Minibinder design against Archaeoglobus fulgidus Cas2

The starting design was an 87-residue minibinder that laid its four-stranded sheet against CRISPR-associated endoribonuclease Cas2 2 from Archaeoglobus fulgidus. All structures and outcomes here were computed, and remain unverified predictions.

Target: MVVIVYVIVAYDVNVERVNRVKKFLRRYLNWVQNSLFEGELSSADLEEVKMGLREIINEDEDMVVIYRFRSADAFKREVMGIEKGLGGEEVI

Starting design: FEERLRRALRRGDFEGARRVAEAEARELKRRDPDAELRFSSSEDPDYVHFTAEFRSPEGSVLIIQLKRDKKTNRLVGVIVIQGREPQ

Here is the predicted structure of the unmutated complex.
């Protein structure tokens, strides 16, 4: 039985490294909005994400926070936008 | 606070929304001094994002992210995440 957690990754990373972080996280998680990713991960995948992020970020300048939930039901996400026609510019 | 964020969004009022988000996070911190509170900003070519994060030792989480359009200087998006991490 594989243990799955739902995670949200929030980051504040220098522009020099931010594209590397985004590209790395897209391998594991879904992009929600700038600086936010989310999705289901096995415990092994979560450890891979943590290790990969440490290889990319500069701990003196960058910050990454990982929130873990038992499932998507353990949190509520509400997305508010101004206008449907403008929503096409941001894929969530 | 959510209704105030919706009202700010209708008006495109990024600074008003930021003040609402910061106030809510600080109030939660006041009620739980051991909680972690963080404010940060990020940007891409088109948008600026402001993020307020609250995380209690008991597992309560609040994340508010605001998106401002650089061309119009207006608030165009709000994400609110509320949940509980396992102990």
């Amino acid at each position: 039985m594989v243990v799955i957690v739902y995670v949200i990754v929030a980051y504040d990373v220098n522009v020099e490294r931010v594209n590397r972080v985004k590209k790395f996280l897209r391998r594991y998680l879904n992009w929600v909005q700038n600086s936010l990713f989310e999705g289901e991960l096995s415990s092994a995948d979560l450890e891979e994400v943590k290790m990969g992020l440490r290889e990319i970020i500069n701990e003196d300048e960058d910050m990454v926070v990982i929130y873990r939930f038992r499932s998507a039901d353990a949190f509520k996400r509400e997305v508010m936008g101004i206008e449907k026609g403008l929503g096409g510019e941001e894929v969530i | 606070f959510e209704e105030r964020l919706r009202r700010a969004l209708r008006r495109g009022d990024f600074e008003g929304a930021r003040r609402v988000a910061e106030a809510e996070a600080r109030e939660l911190k006041r009620r739980d001094p051991d909680a972690e509170l963080r404010f940060s900003s990020s940007e891409d070519p088109d948008y600026v994002h402001f993020t307020a994060e609250f995380r209690s030792p008991e597992g309560s989480v609040l994340i508010i992210q605001l998106k401002r359009d650089k061309k119009t200087n207006r608030l165009v998006g709000v994400i609110v995440i509320q949940g509980r991490e396992p102990q």

The binder's fourth strand paired, backbone to backbone, with the target stretch from Ala74 to Ile82. The face of its sheet covered target Gln33, Asn34 and Tyr67, its first helix rested on target Met80, and its tail reached target Phe69 and Arg70.

1. Arg38Met/Lys67Leu/Val80Asn replaced sheet residues that touched target Met63, Gln33 and the Glu78 backbone, respectively. Carrying these replacements, the binder formed a predicted interaction about as strong as the starting design's, which stayed the working design. Each new residue kept its partner, and position 80 probably tolerated the change because it bonded through its backbone.

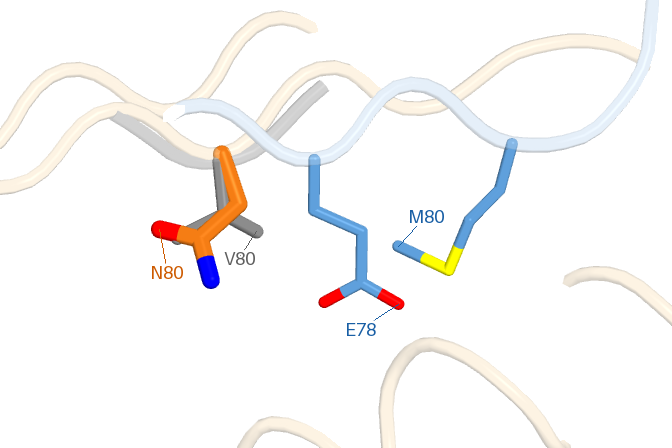
Val80Asn near target Glu78 and Met80, with the old side chain gray, the new one orange and target residues blue. In every panel, a dashed line is a polar contact in that particular model; a bond that most other predictions lack is treated as absent in the text.

2. Arg38Pro/Asp44Glu/His49Glu changed residues that respectively leaned on target Met63, grazed Asn34, and covered Gln33 and Asn34. My guess from the prediction was that the set weakened binding. The binder could not be placed reliably, but proline may have disrupted the first strand, and added acid may have suited this neutral polar patch poorly.

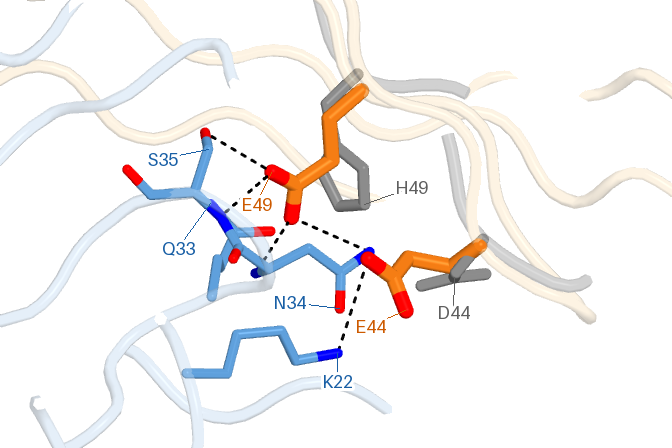
His49Glu and Asp44Glu with target Lys22, Gln33, Asn34 and Ser35.

3. Ser42Pro/Ile79Ala/Ile81Met replaced a serine hydrogen-bonded to target Asn34 and two fourth-strand isoleucines, one against target Gln33, Arg77 and Val79, the other against Ile8, Phe75 and Arg77. Our model estimated that binding hardly changed. Pro42 met target Asp12 and Ser35, while Met81 extended to target Val32, Leu36 and Glu38, perhaps making up for the packing that Ala79 gave up.

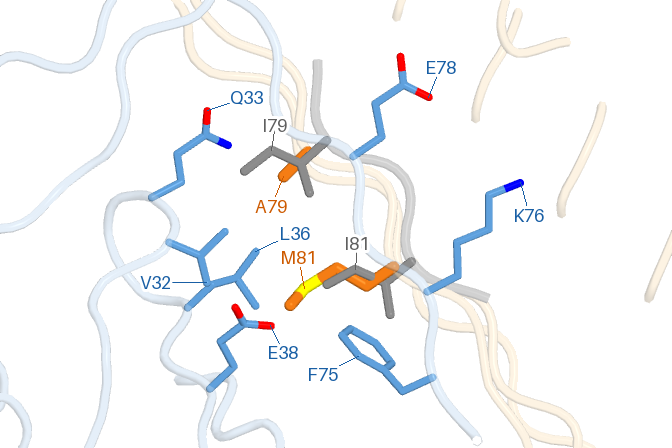
Ile81Met and Ile79Ala with target Val32, Gln33, Leu36, Glu38 and Phe75.

4. His49Glu/Glu85Arg altered the histidine over target Gln33 and Asn34 and a tail residue touching target Tyr67 and the Arg68 backbone. With this pair, the predicted interaction was far weaker than the working design's. No dependable structure emerged. Glu49 had now featured in both losses, although the tail's charge reversal may also have mattered.

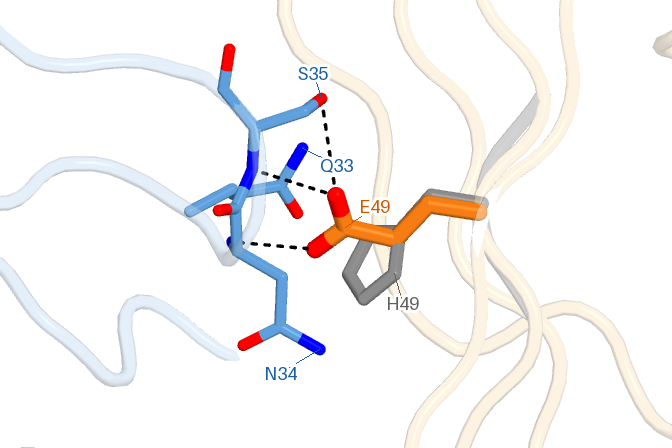
His49Glu with target Gln33, Asn34 and Ser35.

5. Glu2Leu/Glu53Ile/Gln65Ile removed an acid near target Glu78, a hydrogen-bond partner of target Tyr67, and a glutamine bonded to target Gln33, Asn34 and Ser35. My reading of the prediction was that binding weakened. The binder's placement was uncertain, but isoleucine side chains cannot form hydrogen bonds, which plausibly outweighed any relief of charge repulsion.

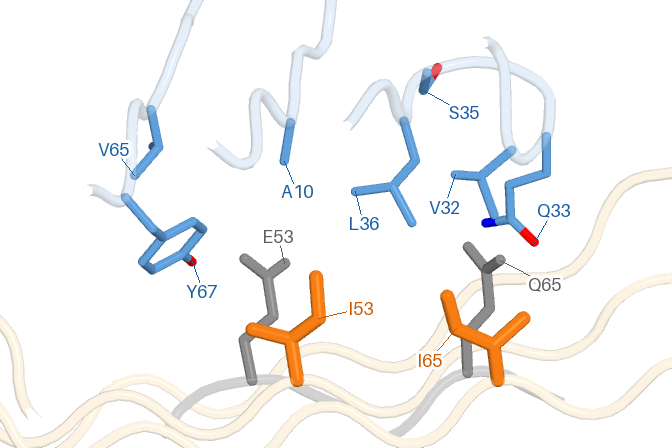
Gln65Ile and Glu53Ile with target Gln33, Ser35, Leu36 and Tyr67.

6. Glu2Leu/Leu9Ala/Arg38Tyr changed first-helix residues beside target Glu78 and Met80, plus the arginine on target Met63. Our model estimated that binding stayed about level. Tyr38 kept that contact and hydrogen-bonded to target Asp12. Ala9 scarcely reached target Met80, but binder Leu5 now lay against it, possibly compensating.

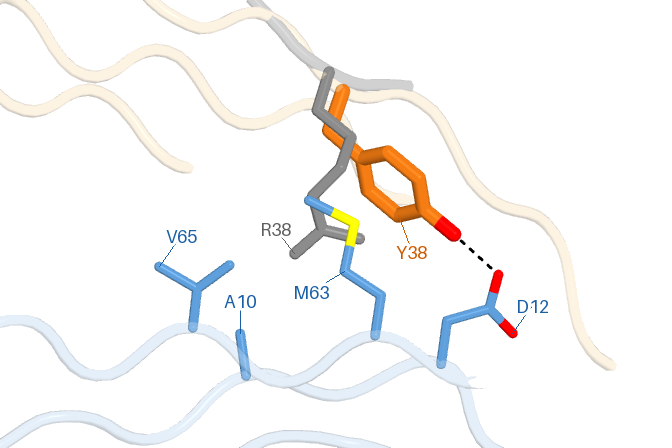
Arg38Tyr with target Ala10, Asp12, Met63 and Val65.

7. Arg55Tyr/Val78Met/Val80Trp replaced an arginine that held the target's Ile66 backbone and Tyr67, and valines paired with target Met80 and Glu78. Carrying them, the binder was predicted to interact far more weakly, and its position was unresolved. Losing the arginine's hydrogen bond or the strand-favoring valines could have been responsible.

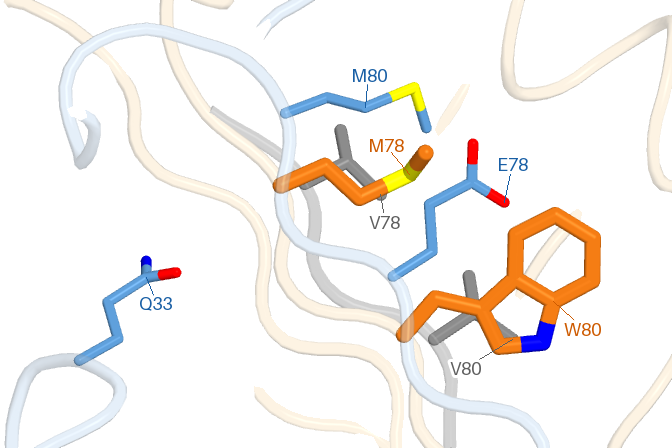
Val78Met and Val80Trp with target Gln33, Glu78 and Met80.

8. His49Tyr/Pro86Leu changed the second-strand histidine on target Gln33 and Asn34 and the tail proline on target Phe69 and Arg70. My expectation from the model was that the pair greatly strengthened binding, and this became the working design. Tyr49 kept the same partners, while Leu86 added packing against target Val5 and Arg68 and a backbone hydrogen bond with Arg68. Leucine has the backbone NH that proline lacks, which may have secured the tail, though neither replacement was tested alone.

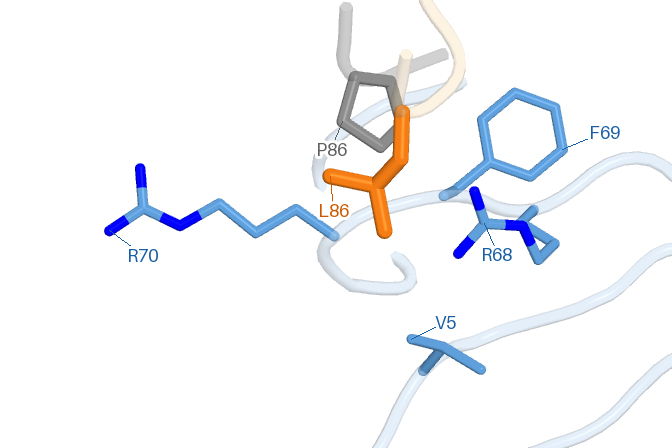
Pro86Leu with target Val5, Arg68, Phe69 and Arg70.

9. Leu9Ala/Arg38Pro/Leu86Ala shortened side chains lying on target Met80 and Gly81, on Met63, and on the patch around Val5. Our model estimated that the set sharply diminished binding. Ala86 kept its backbone bond but packed only against target Phe69, Ala9 made glancing contact, and Pro38 made none consistently. Since Leu9Ala had been tolerated in trial 6, lost tail packing and proline in a strand were likelier causes.

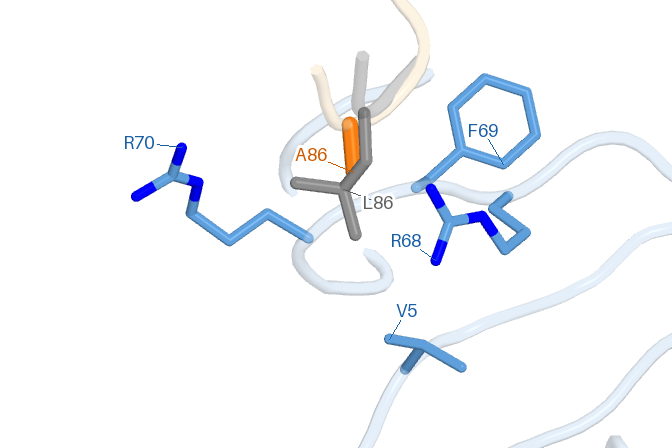
Leu86Ala with target Val5, Arg68, Phe69 and Arg70.

10. Ser42Asn/Ile81Leu/Leu86Trp altered the serine bonded to target Asn34, the isoleucine on target Ile8, Phe75 and Arg77, and the leucine by target Val5. The resulting binder formed a weaker predicted interaction than the working design. Asn42 lost the hydrogen bond, Leu81 kept its partners, and Trp86 reached target Val3 but stopped packing against Arg68. The lost bond or a poorer fit could have explained the decline.

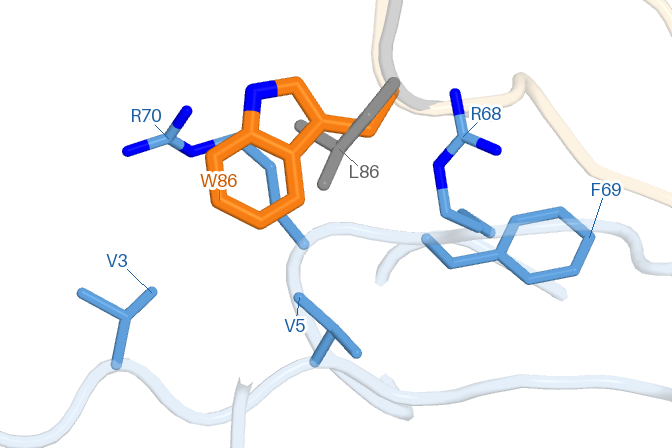
Leu86Trp with target Val3, Val5, Arg68, Phe69 and Arg70.

11. Glu53Met/Ile81Gln replaced the hydrogen-bond partner of target Tyr67 and the isoleucine on target Ile8, Phe75 and Arg77. My guess, going by the model, was that binding weakened. Met53 traded its bond for contact with target Met63, and Gln81 bonded to target Glu38 but left Ile8. The first site seemed to prefer a polar group and the second a hydrophobic one.

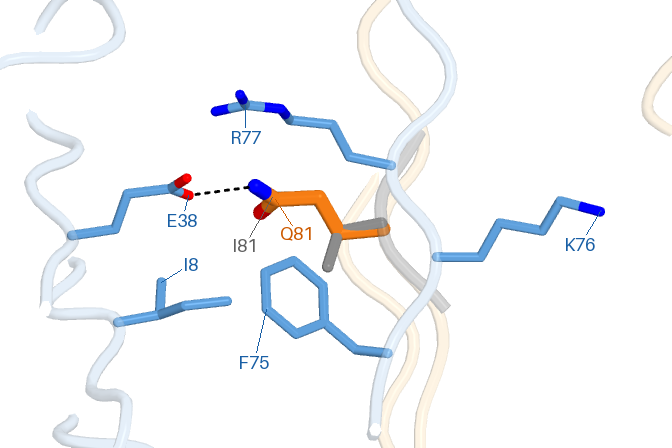
Ile81Gln with target Ile8, Glu38, Phe75, Lys76 and Arg77.

12. Glu15Asp/Glu53Gln/Lys71Arg changed the glutamate bonded to target Tyr67 and two residues without lasting target contact. Our model estimated that the set boosted binding, and all three were carried into the working design. Gln53 kept the bond, while Asp15 and Arg71 stayed out of the interface. A neutral amide may have been cheaper to bury than an acid, though indirect effects of the other replacements remained possible.

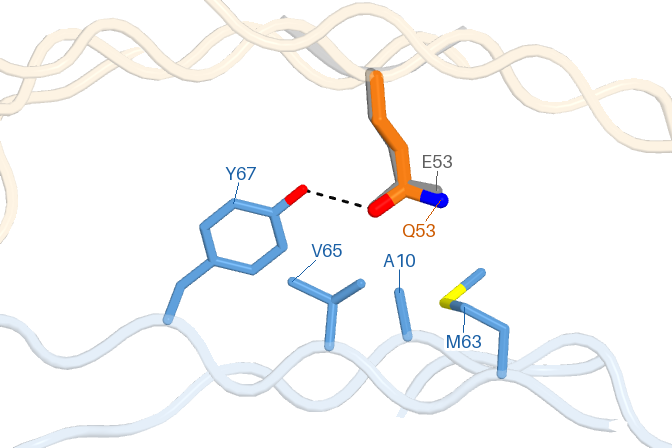
Glu53Gln with target Ala10, Met63, Val65 and Tyr67.

13. Tyr49His/Val78Met/Gln82Tyr changed the ring on target Gln33 and Asn34 and strand residues paired with target Met80 and Lys76. Carrying these, the binder formed a far weaker predicted interaction. The contacts did not explain this: the pairing survived, His49 bonded to target Asn34, and Tyr82 leaned on target Lys76. Trials 7 and 8 cast suspicion on introducing Met78 and giving up Tyr49.

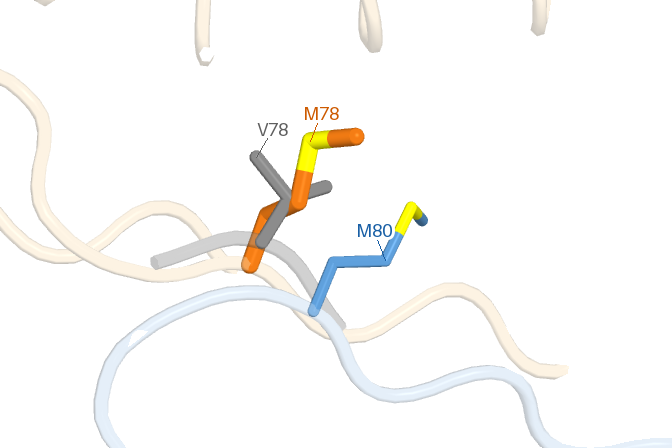
Val78Met with target Met80.

14. Glu2Leu/Leu9Tyr replaced the first-helix acid near target Glu78 and the leucine on target Met80. My reading was that predicted binding weakened. Leu2 only brushed target Glu78, while Tyr9 added packing and a hydrogen bond to the target Gly81 backbone. Elsewhere, binder Ser40 left target Asp12 and binder Glu85 lost its bond to target Arg68, perhaps reflecting an unfavorable shift.

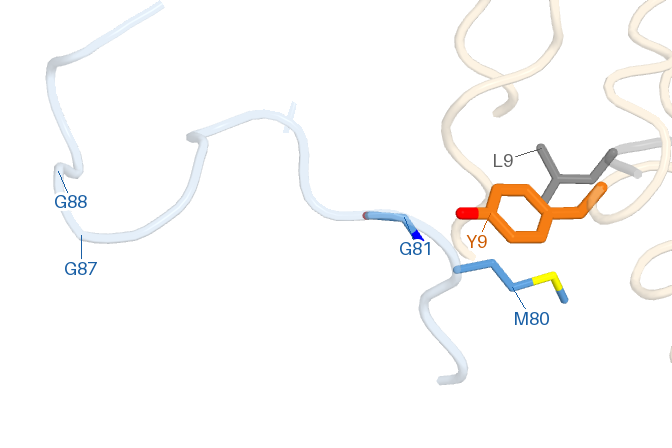
Leu9Tyr with target Met80, Gly81, Gly87 and Gly88.

15. Leu9Tyr/Arg38Tyr/Ser60Gln changed the residues on target Met80 and Met63, and a third-strand serine with no stable contact. Our model estimated a slight boost in binding, and this became the working design. Tyr9 again bonded to target Gly81, Tyr38 covered target Met63 and Val65, and Gln60 found no partner. Broader aromatic packing may have helped, although neither tyrosine had brought a gain in its earlier combination.

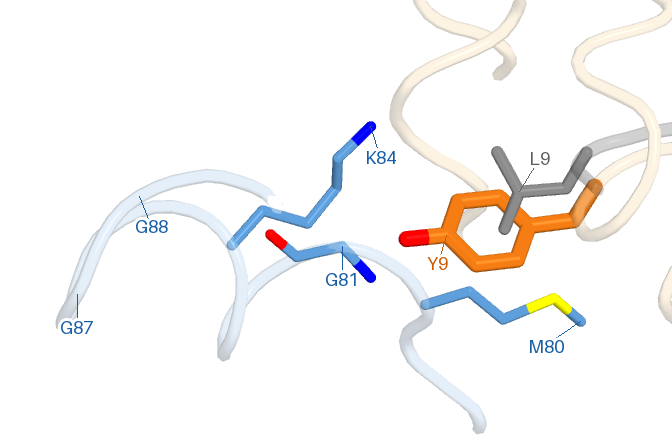
Leu9Tyr with target Met80, Gly81, Lys84, Gly87 and Gly88.

16. Arg55Phe/Lys67His/Leu86Tyr replaced the arginine bonded to the target Ile66 backbone, a lysine skimming target Gln33, and the leucine by target Val5. With them, the modelled interaction was far weaker than the working design's. Tyr86 kept the tail contacts and His67 bonded to target Gln33. Phe55 lost the hydrogen bond and reached target Val65, while binder Tyr38 came off target Met63 and Val65, suggesting that the rings competed for space.

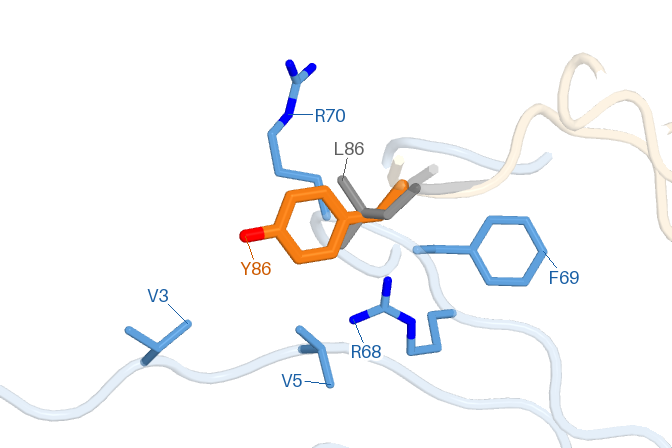
Leu86Tyr with target Val3, Val5, Arg68, Phe69 and Arg70.

17. Arg6Trp/Gln65His/Val80Trp changed a helix arginine salt-bridged to target Glu78, the glutamine bonded to target Gln33 and Asn34, and the valine paired with target Glu78. My guess from the prediction was that the set weakened binding. Both tryptophans lay against target Glu78, but the salt bridge vanished and His65 lacked the bond to target Gln33. Bulk apparently substituted poorly for these polar contacts.

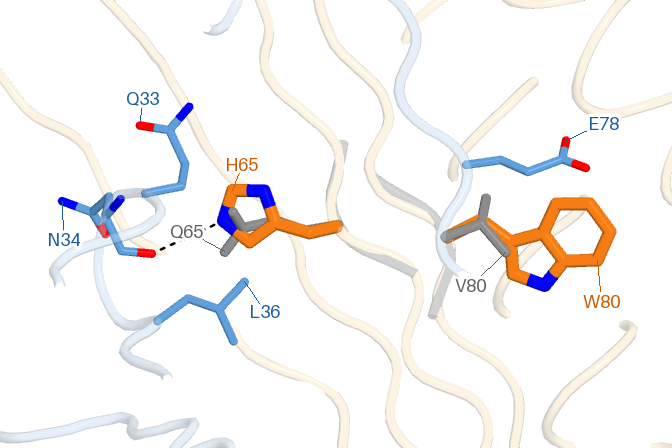
Gln65His and Val80Trp with target Gln33, Asn34, Leu36 and Glu78.

The best design came from trial 15 and was predicted to bind far more strongly than the start, with a confidently modelled interface. It carried Leu9Tyr/Glu15Asp/Arg38Tyr/His49Tyr/Glu53Gln/Ser60Gln/Lys71Arg/Pro86Leu.

Final design: FEERLRRAYRRGDFDGARRVAEAEARELKRRDPDAELYFSSSEDPDYVYFTAQFRSPEGQVLIIQLKRDKRTNRLVGVIVIQGRELQ

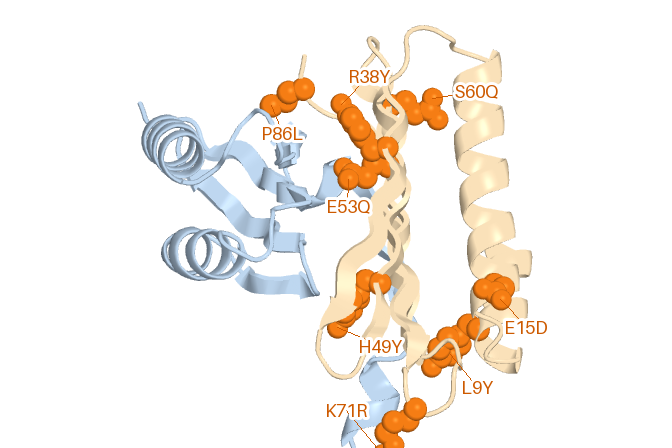
The final complex, with the target pale blue, the binder pale orange and side chains that differ from the start as orange spheres.

The predictions favored a binder whose fourth strand paired with the target's edge, with valine at position 78 on target Met80 and a hydrophobic side chain at 81 on target Ile8 and Phe75. The large gain came from Tyr49 over target Gln33 and Asn34 together with Leu86, which offered both a backbone bond to target Arg68 and packing on target Val5. Polar partners were preferred elsewhere: binder Gln53 for target Tyr67, Arg55 for the target Ile66 backbone, Gln65 for target Gln33, and Arg6 for target Glu78. Tyrosines at binder positions 9 and 38 offered a small benefit at most.

Because replacements always came in groups, the warnings were inferences. The predictions disfavored binders with glutamate at 49, proline at 38, methionine at 78, tryptophan at 80, aromatics at 55, nonpolar residues at 53 or 65, or alanine or a large ring in place of Leu86.